Mutating a minibinder against an ethylene-forming enzyme

The target is the 2-oxoglutarate-dependent ethylene/succinate-forming enzyme from Pseudomonadota.

Target sequence: MPPHSGLPLNEYLTRCCVSQGNTINPSYHAARVISEREIPIIDIAPLMSGVEGAIESVANEIVAACQRIGFFYIKGHGIPQSTIDTASAVMRDYFRLPSQVKAQCAVNKGQRGWMAVGQARLEGSATHDLKEIFFWGPESWHPRLKNESESLVTDNIWPDADFPSLRQHLLPYYDAARVVGQLLLSAIAIGLGVDRDFFESRYTSPLARGQLVYYPVSSASDENELRFGSSPHTDFGVLTLLLQDHNGGLQVKNRAGEWVAALPVEGTIVCNIGDLLNRWSNESLSSNFHRVINTSGNERHSLVVFLDPDPDAVIDPSELGFPEGLEKYPPITAGEYIQGKNRKNFTQYYSKNPQNVEK

The site combines helical residues, including N60, Q67 and I190 to L192, with loops carrying R255, N282 to S284 and G321 to K328. The binder is a helical protein of 79 residues.

Starting binder: MTEEERLREFIRKYKDKLRKSLGKKMKKLIEAADEGDEKKFKKAEQRLTNQTMFIFASAGFDVDQPKEQLLLLFEVLSE

Co-folded model of the target and the binder:
């Protein structure tokens, strides 16, 4: 056993850190700071009970978090634990299916279906992310959206023939998460001092997309080559609800440029805002870089719901009550914005241009 | 220059636009104060504070002292 092999103690400890897969690249891990206080835990039960003063207090907590780190946990969200447990179990069972079974629902150009490990690459990443994904979206669309791009408005691809329980058990969670997301948007409007119904008229047939994400056990080689489960990125949309498991590995970049761990907290869902809401709020709300590093020694699962506006909704910062002439962005539809981001990612992937690492 | 000094300069620069944008909320706050209605006053104060902090945050200011920053708005607008 090494500690009594005649090596100096600090030299032995250095070798132990390297041999245990600890990175020696200081910039890769240099700003890893663990603090529960930086990412607040917010009880949102008052949003559902309707007590006047309590709603506004919760709304103010949410907006304060969004103005600083852009991330918060929610508890008291009202989603039954049985709904969460059932969705989590079916997710795990789905990823255990043989790859050739999952490949029957291979991801299409509308980003619906299954994407194998090694095919996911975010803009600016020099390597593939260590993750496997199942993508879905709304089961139906308002008829006015029939001429929207198939890259956004398209049908789901469910493995109903081989694994019908995925759809059956996943959709109740997805539907509940959308309801919670709408409550959060109403709270954000209140906390910004605007009409609580501001977002509602822009979410009549929303881009509410979901991802099941599987992160395999990482190897020492993966860590030495700086392979992420999810490379550093911001979300493109408005609001993200993340149901993570107990393994950890999610990190968020704070305003000081430090990486802060978003540790799993029992009974919570992680929420963050994205680039479209940062734009819509005239940069009042922060869209923060985040990443996943799966160094737990265990596989990791997460269930993500993105709650973005109707594809034809006009995103106009001037409508949020800024003084005239202080708007930073011209109007754009949600669909145009998101397609623009998707095209940029696609182009960077094939051109090998790692722009997102520097964003 | 201090964050407070930067905020004073911002308010002075956009004084007329801020009065126009926040005027209804400021009027409701003053009316609630004149009526002596504590519940109306707290509600009006919160709505005005939220919109003011939204504008300040958009302009790049930290909004971690909202009561002090709202008072600063009134001080500068009264100059």
């Amino acid at each position: 056993m090494p500690p009594h092999s005649g090596l100096p103690l600090n030299e032995y400890l250095t070798r132990c850190c390297v041999s245990q897969g600890n990175t020696i690249n200081p910039s890769y891990h240099a700003a890893r700071v663990i603090s529960e206080r930086e990412i607040p835990i917010i009880d949102i039960a008052p949003l559902m009970s309707g007590v006047e003063g309590a709603i506004e207090s919760v709304a103010n907590e949410i907006v304060a978090a969004c103005q600083r780190i852009g991330f918060f946990y929610i508890k008291g969200h009202g989603i039954p634990q049985s709904t969460i447990d059932t969705a989590s179990a079916v997710m795990r069972d789905y990823f255990r299916l043989p790859s050739q079974v999952k490949a029957q629902c291979a991801v299409n150009k509308g980003q619906r279906g299954w994407m194998a490990v090694g095919q996911a690459r975010l803009e600016g990443s020099a390597t593939h992310d260590l993750k496997e994904i199942f993508f879905w979206g709304p089961e139906s669309w308002h008829p006015r959206l029939k001429n929207e791009s198939e890259s956004l408005v398209t049908d789901n691809i469910w493995p109903d023939a081989d694994f019908p329980s995925l759809r059956q058990h996943l959709l109740p969670y997805y539907d509940a998460a959308r309801v919670v997301g709408q409550l959060l948007l109403s709270a954000i409007a209140i906390g910004l001092g605007v009409d609580r119904d501001f977002f509602e008229s822009r979410y009549t047939s929303p881009l509410a997309r979901g991802q099941l994400v599987y992160y395999p056990v990482s190897s020492a080689s993966d860590e030495n080559e700086l392979r992420f489960g999810s490379s550093p990125h911001t979300d493109f949309g408005v609001l993200t609800l993340l149901l993570q498991d107990h393994n950890g590995g999610l990190q968020v970049k704070n305003r000081a440029g430090e990486w802060v761990a978003a540790l799993p907290v029992e009974g919570t869902i992680v929420c963050n805002i994205g680039d479209l809401l940062n734009r819509w709020s005239n940069e009042s709300l922060s869209s923060n870089f985040h990443r996943v590093i799966n160094t737990s020694g265990n596989e990791r699962h997460s269930l993500v719901v993105f709650l973005d506006p109707d594809p034809d909704a006009v995103i106009d910062p001037s409508e949020l009550g800024f003084p005239e002439g202080l708007e930073k962005y011209p109007p754009i539809t949600a669909g145009e914005y998101i397609q623009g981001k998707n095209r940029k990612n696609f182009t960077q992937y094939y051109s090998k241009n790692p722009q997102n690492v520097e964003k | 220059m201090t964050e407070e000094e930067r905020l004073r300069e911002f308010i002075r620069k956009y004084k007329d636009k801020l009065r126009k944008s926040l005027g209804k909320k400021m009027k409701k706050l003053i009316e609630a104060a004149d009526e002596g209605d504590e519940k109306k006053f707290k509600k009006a104060e919160q709505r005005l504070t939220n919109q003011t902090m939204f504008i300040f945050a958009s302009a790049g200011f930290d909004v971690d002292q909202p009561k002090e920053q709202l008072l600063l708005l009134f001080e500068v607008l009264s100059e």

However plausible they seem, all structures and binding effects here are computed, not measured. Each trial mutates the best binder so far, called the template, and is compared with it.

Trial 1. Does binding go up, down or stay flat with A57H and S58H?

Prediction: Down, by a lot. In the template, both residues sit in helix 2 against the target's S284. S58 also hydrogen-bonds to the target's N282 and, through its backbone, to K328. The variant has no reliable placement on the target. Histidine rings may be too bulky here, though neither mutation is tested alone.

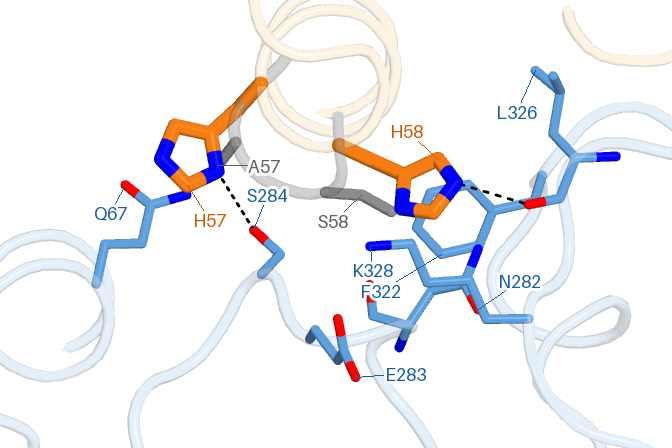
A57H and S58H near the target's N282, S284 and K328, with old side chains gray, new ones orange and target residues blue, as in every close-up. Only one of the repeated predictions is pictured each time, with dashes for its possible hydrogen bonds; only those that persist from model to model count as bonds in the text.

Trial 2. Is N50E a good or bad idea for binding?

Prediction: A bad idea; binding drops steeply. N50, in helix 2, hydrogen-bonds to the target's N60 and the backbone of I190, and rests on G191. With glutamate, no convincing complex emerges. It is longer, charged and unable to donate a hydrogen bond, so it probably cannot replace the amide.

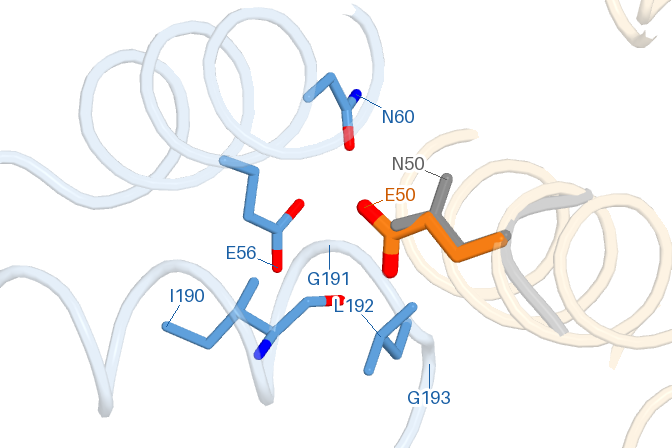
N50E laid onto the template's pose, near the target's N60, I190 and G191.

Trial 3. With S21T, should we expect the binder to improve?

Prediction: No, expect no meaningful change. S21, in helix 1, hydrogen-bonds to the backbone of the target's G321 and lies against P323. Threonine keeps only the P323 contact, and the binder shifts. The hydrogen bond appears dispensable.

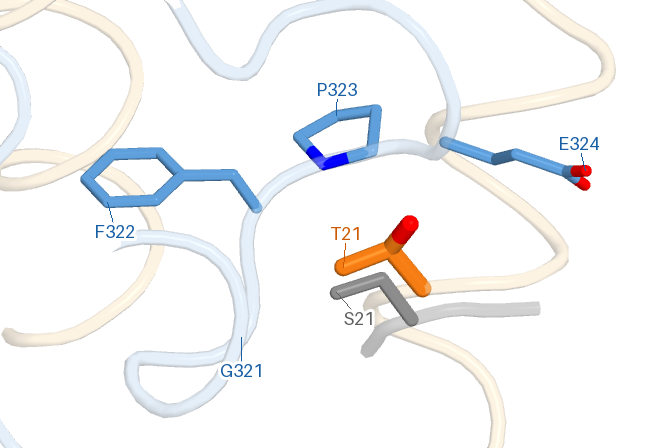
S21T beside the target's G321 and P323.

Trial 4. Do N50I and S58T give the target a stronger partner?

Prediction: No, a far weaker one. The binding arrangement becomes uncertain. In helix 2, isoleucine cannot make N50's side-chain hydrogen bonds, while threonine keeps S58's hydroxyl but adds a methyl that may crowd the target's N282 loop. Either mutation, or both, could be responsible.

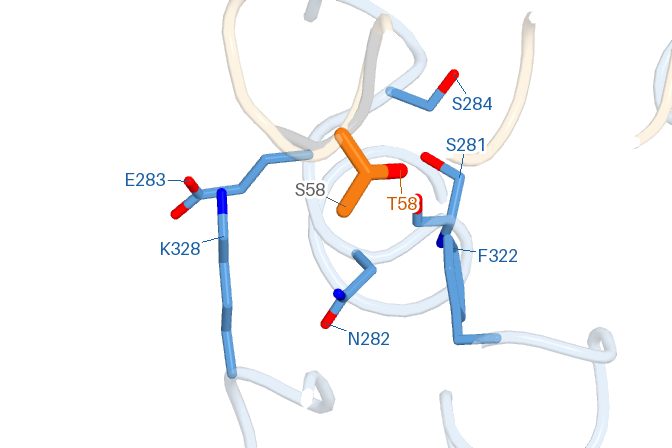
S58T laid onto the template's pose, near the target's N282, S284 and F322.

Trial 5. Does F54L enhance binding?

Prediction: No, binding is essentially unaltered. From helix 2, F54 presses against the target's L192, S281, S284, L320 and F322. Leucine retains L192 and F322, and the binder settles differently. The ring's extra contacts seem to bring little net benefit.

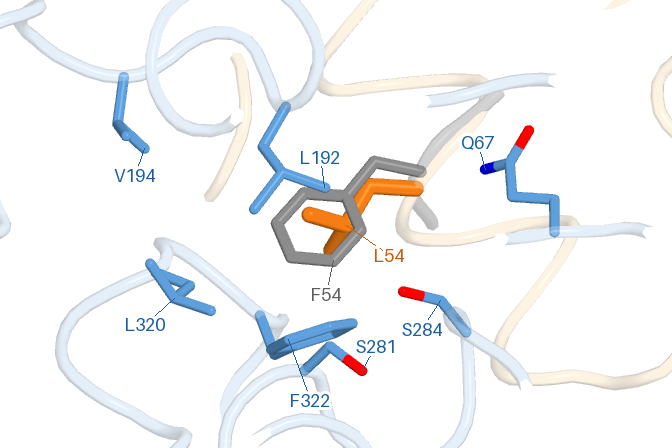
F54L among the target's L192, S284, L320 and F322.

Trial 6. Does L18D improve binding?

Prediction: No, it makes binding much worse. L18, in helix 1, only grazes the target's P323, yet the aspartate variant cannot be placed with confidence. So light a contact does not explain this. Leucine may support the binder's own fold, where a buried charge would be costly.

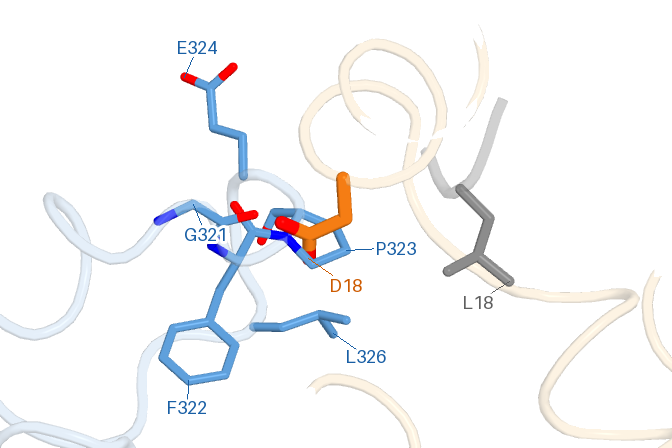
L18D laid onto the template's pose, near the target's P323 and E324.

Trial 7. Up, down or flat: how do K17L and K43N affect binding?

Prediction: Down. K17, in helix 1, hydrogen-bonds to the backbone of the target's E324, which leucine merely brushes. K43, in helix 2, lightly touches the target's E52, and asparagine loses that contact. The binder shifts, and its S21 loses the bond to G321. Removing positive charges near target glutamates may hurt, but the mutations' shares are unknown.

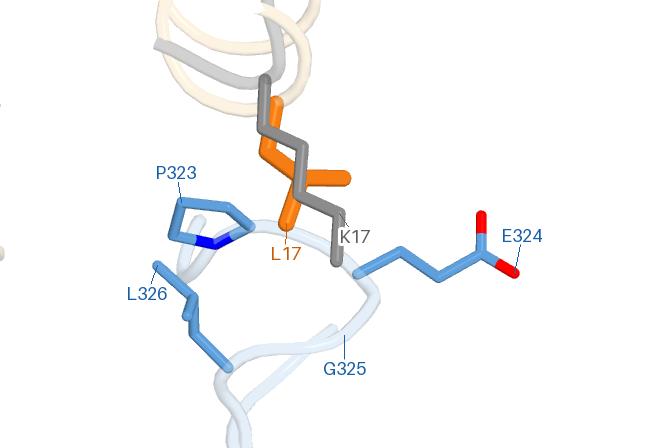
K17L near the target's E324.

Trial 8. Are I30T and D62E a good or bad idea?

Prediction: A good idea; affinity rises. Position 30, in helix 1, has no lasting target contact with either residue. Loop position 62 forms a salt bridge with the target's R255 before and after, while the binder's Q51 loses its hydrogen bond to the G321 backbone. Glutamate's reach might suit the bridge, but the contacts do not settle the cause. Both mutations enter the template.

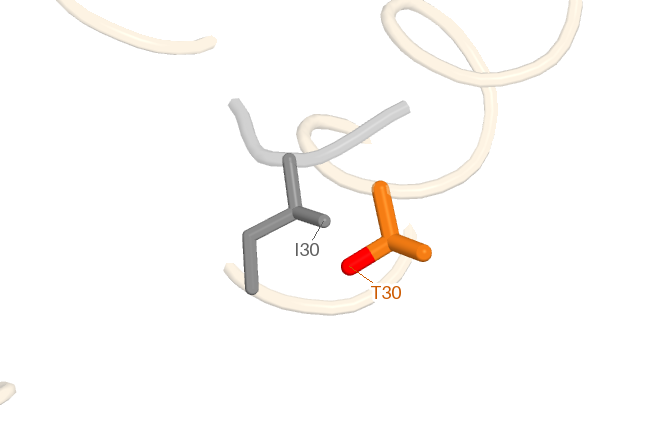
I30T, with no target residue close enough to draw.

Trial 9. If we introduce I55V and D64G, should the binder improve?

Prediction: No, expect a decline. In helix 2, valine touches the target's F322 and P323 just as I55 does. Glycine removes loop residue D64's faint contact with the target's R68, and the binder's S21 loses its bond to G321. Less hydrophobic bulk or a floppier loop could account for the drop.

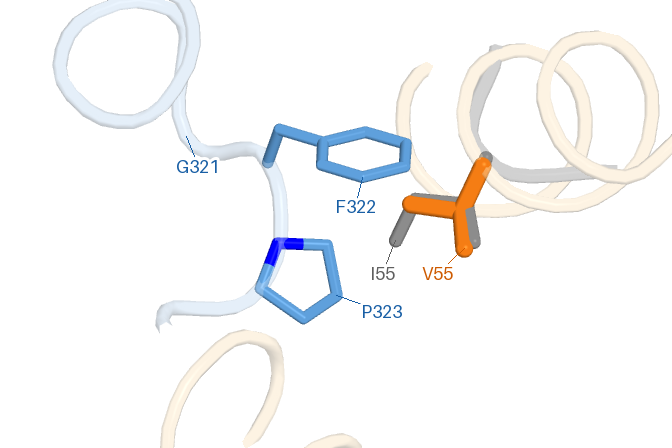
I55V against the target's F322 and P323.

Trial 10. Does F54A give the target a stronger partner?

Prediction: Yes, a much stronger one. Of the ring's contacts, alanine keeps only the target's F322. The binder's S58 gains packing against S284, its Q51 moves a hydrogen bond from the backbone of L320 to that of G321, and its K17 loses the bond to E324. A very small residue may let helix 2 seat better, with leucine still too large to allow this. F54A is carried forward.

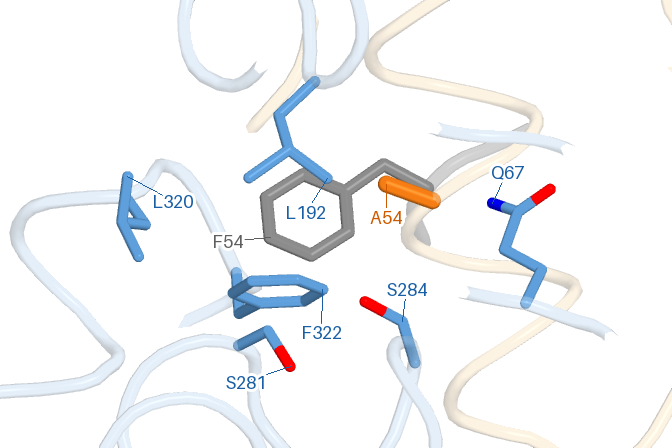
F54A near the target's L192, L320 and F322.

Trial 11. Do Y14H and Q46N enhance binding?

Prediction: Yes, they enhance it. In helix 1, histidine lies against the target's L326 as tyrosine does. In helix 2, Q46 only skims the target's N60, whereas the shorter asparagine hydrogen-bonds to it. That bond is a plausible cause, though Q46N is not tested separately. Both join the template.

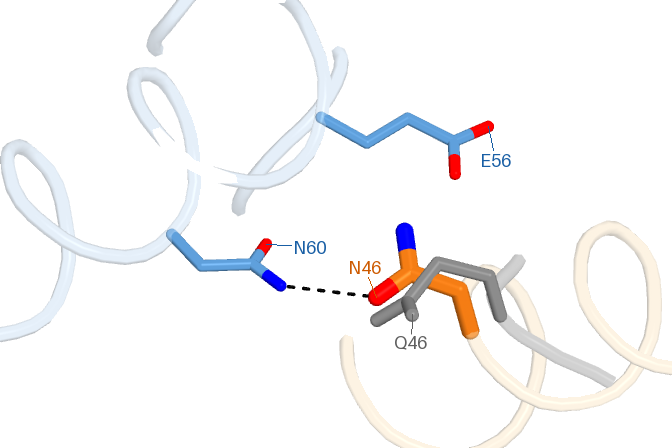
Q46N near the target's E56 and N60.

Trial 12. Do S21A and E68K improve binding?

Prediction: No, they are roughly neutral. Alanine stays against the target's P323 but cannot make serine's bond to G321, and the binder's Q51 also stops touching G321. Position 68, in helix 3, has no stable target contact with either charge. As with S21T, the bond seems optional.

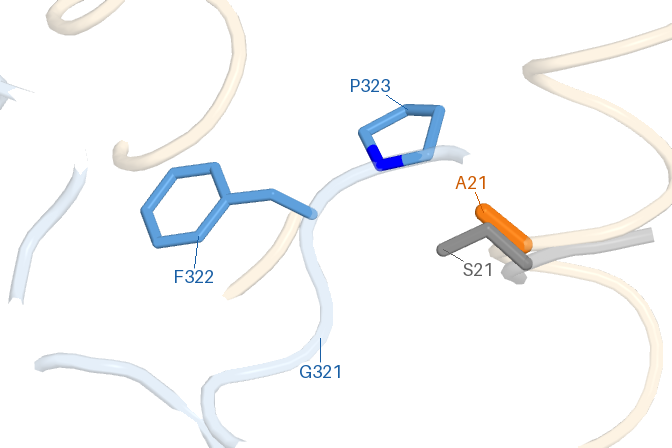
S21A beside the target's G321 and P323.

Trial 13. Does A57I send binding up, down or leave it flat?

Prediction: Down. Isoleucine keeps alanine's contact with the target's S284 and adds Q67, but the binder's neighboring S58 loses its packing on S284. Extra bulk may prop helix 2 away from the loop, which would also fit the histidine result in trial 1.

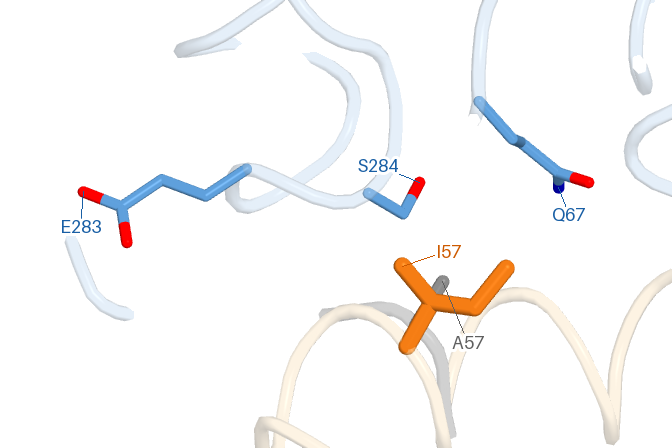
A57I near the target's Q67 and S284.

Trial 14. Is K13E a good or bad idea?

Prediction: Neither; binding holds steady. Position 13, in helix 1, makes no persistent target contact before or after, which may be why reversing its charge matters little. The binder's V63 picks up contact with the target's Q67, without evident benefit.

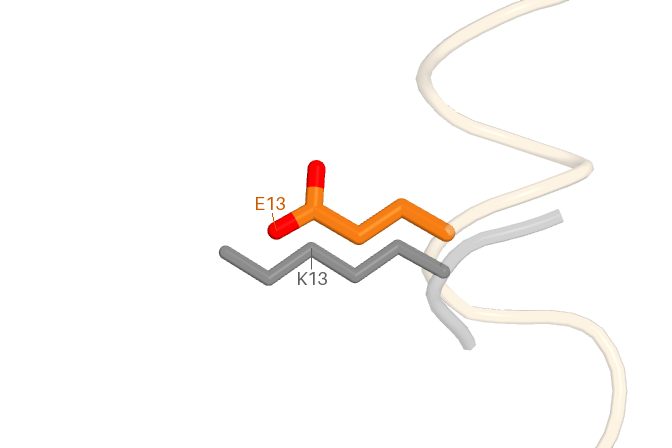
K13E, with no target residue near enough to draw.

The best design overall comes from trial 11 and carries Y14H, I30T, Q46N, F54A and D62E. It is predicted to bind far better than the start, with a confidently modelled interface.

Final binder: MTEEERLREFIRKHKDKLRKSLGKKMKKLTEAADEGDEKKFKKAENRLTNQTMAIFASAGFEVDQPKEQLLLLFEVLSE

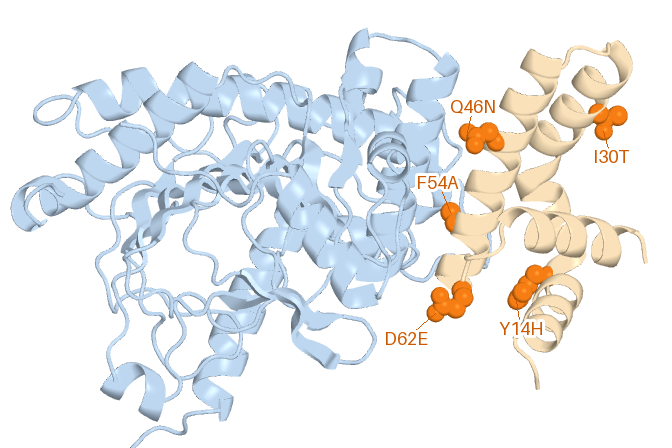
The final complex, with the target pale blue, the binder pale orange and side chains that differ from the start as orange spheres.

The predictions favor a binder whose helix 2 fits closely through compact side chains. Alanine suits position 54, against the target's F322, and position 57, against S284. Serine at 58 bonds to the target's N282, asparagines at 46 and 50 bond to N60, and isoleucine at 55 covers F322 and P323. Of these, the preferences at 46, 55 and 58 rest on paired mutations.

Around this center, the favored design pairs its K20, K43, R47 and E62 with the target's E324, E52, D195 and R255, respectively, and rests H14 on the target's L326. Binder position 21 accepts serine, threonine or alanine. The predictions argue against glutamate at 50, aspartate at 18 and added bulk at 57 or perhaps 58, and against assuming that more contacts mean tighter binding.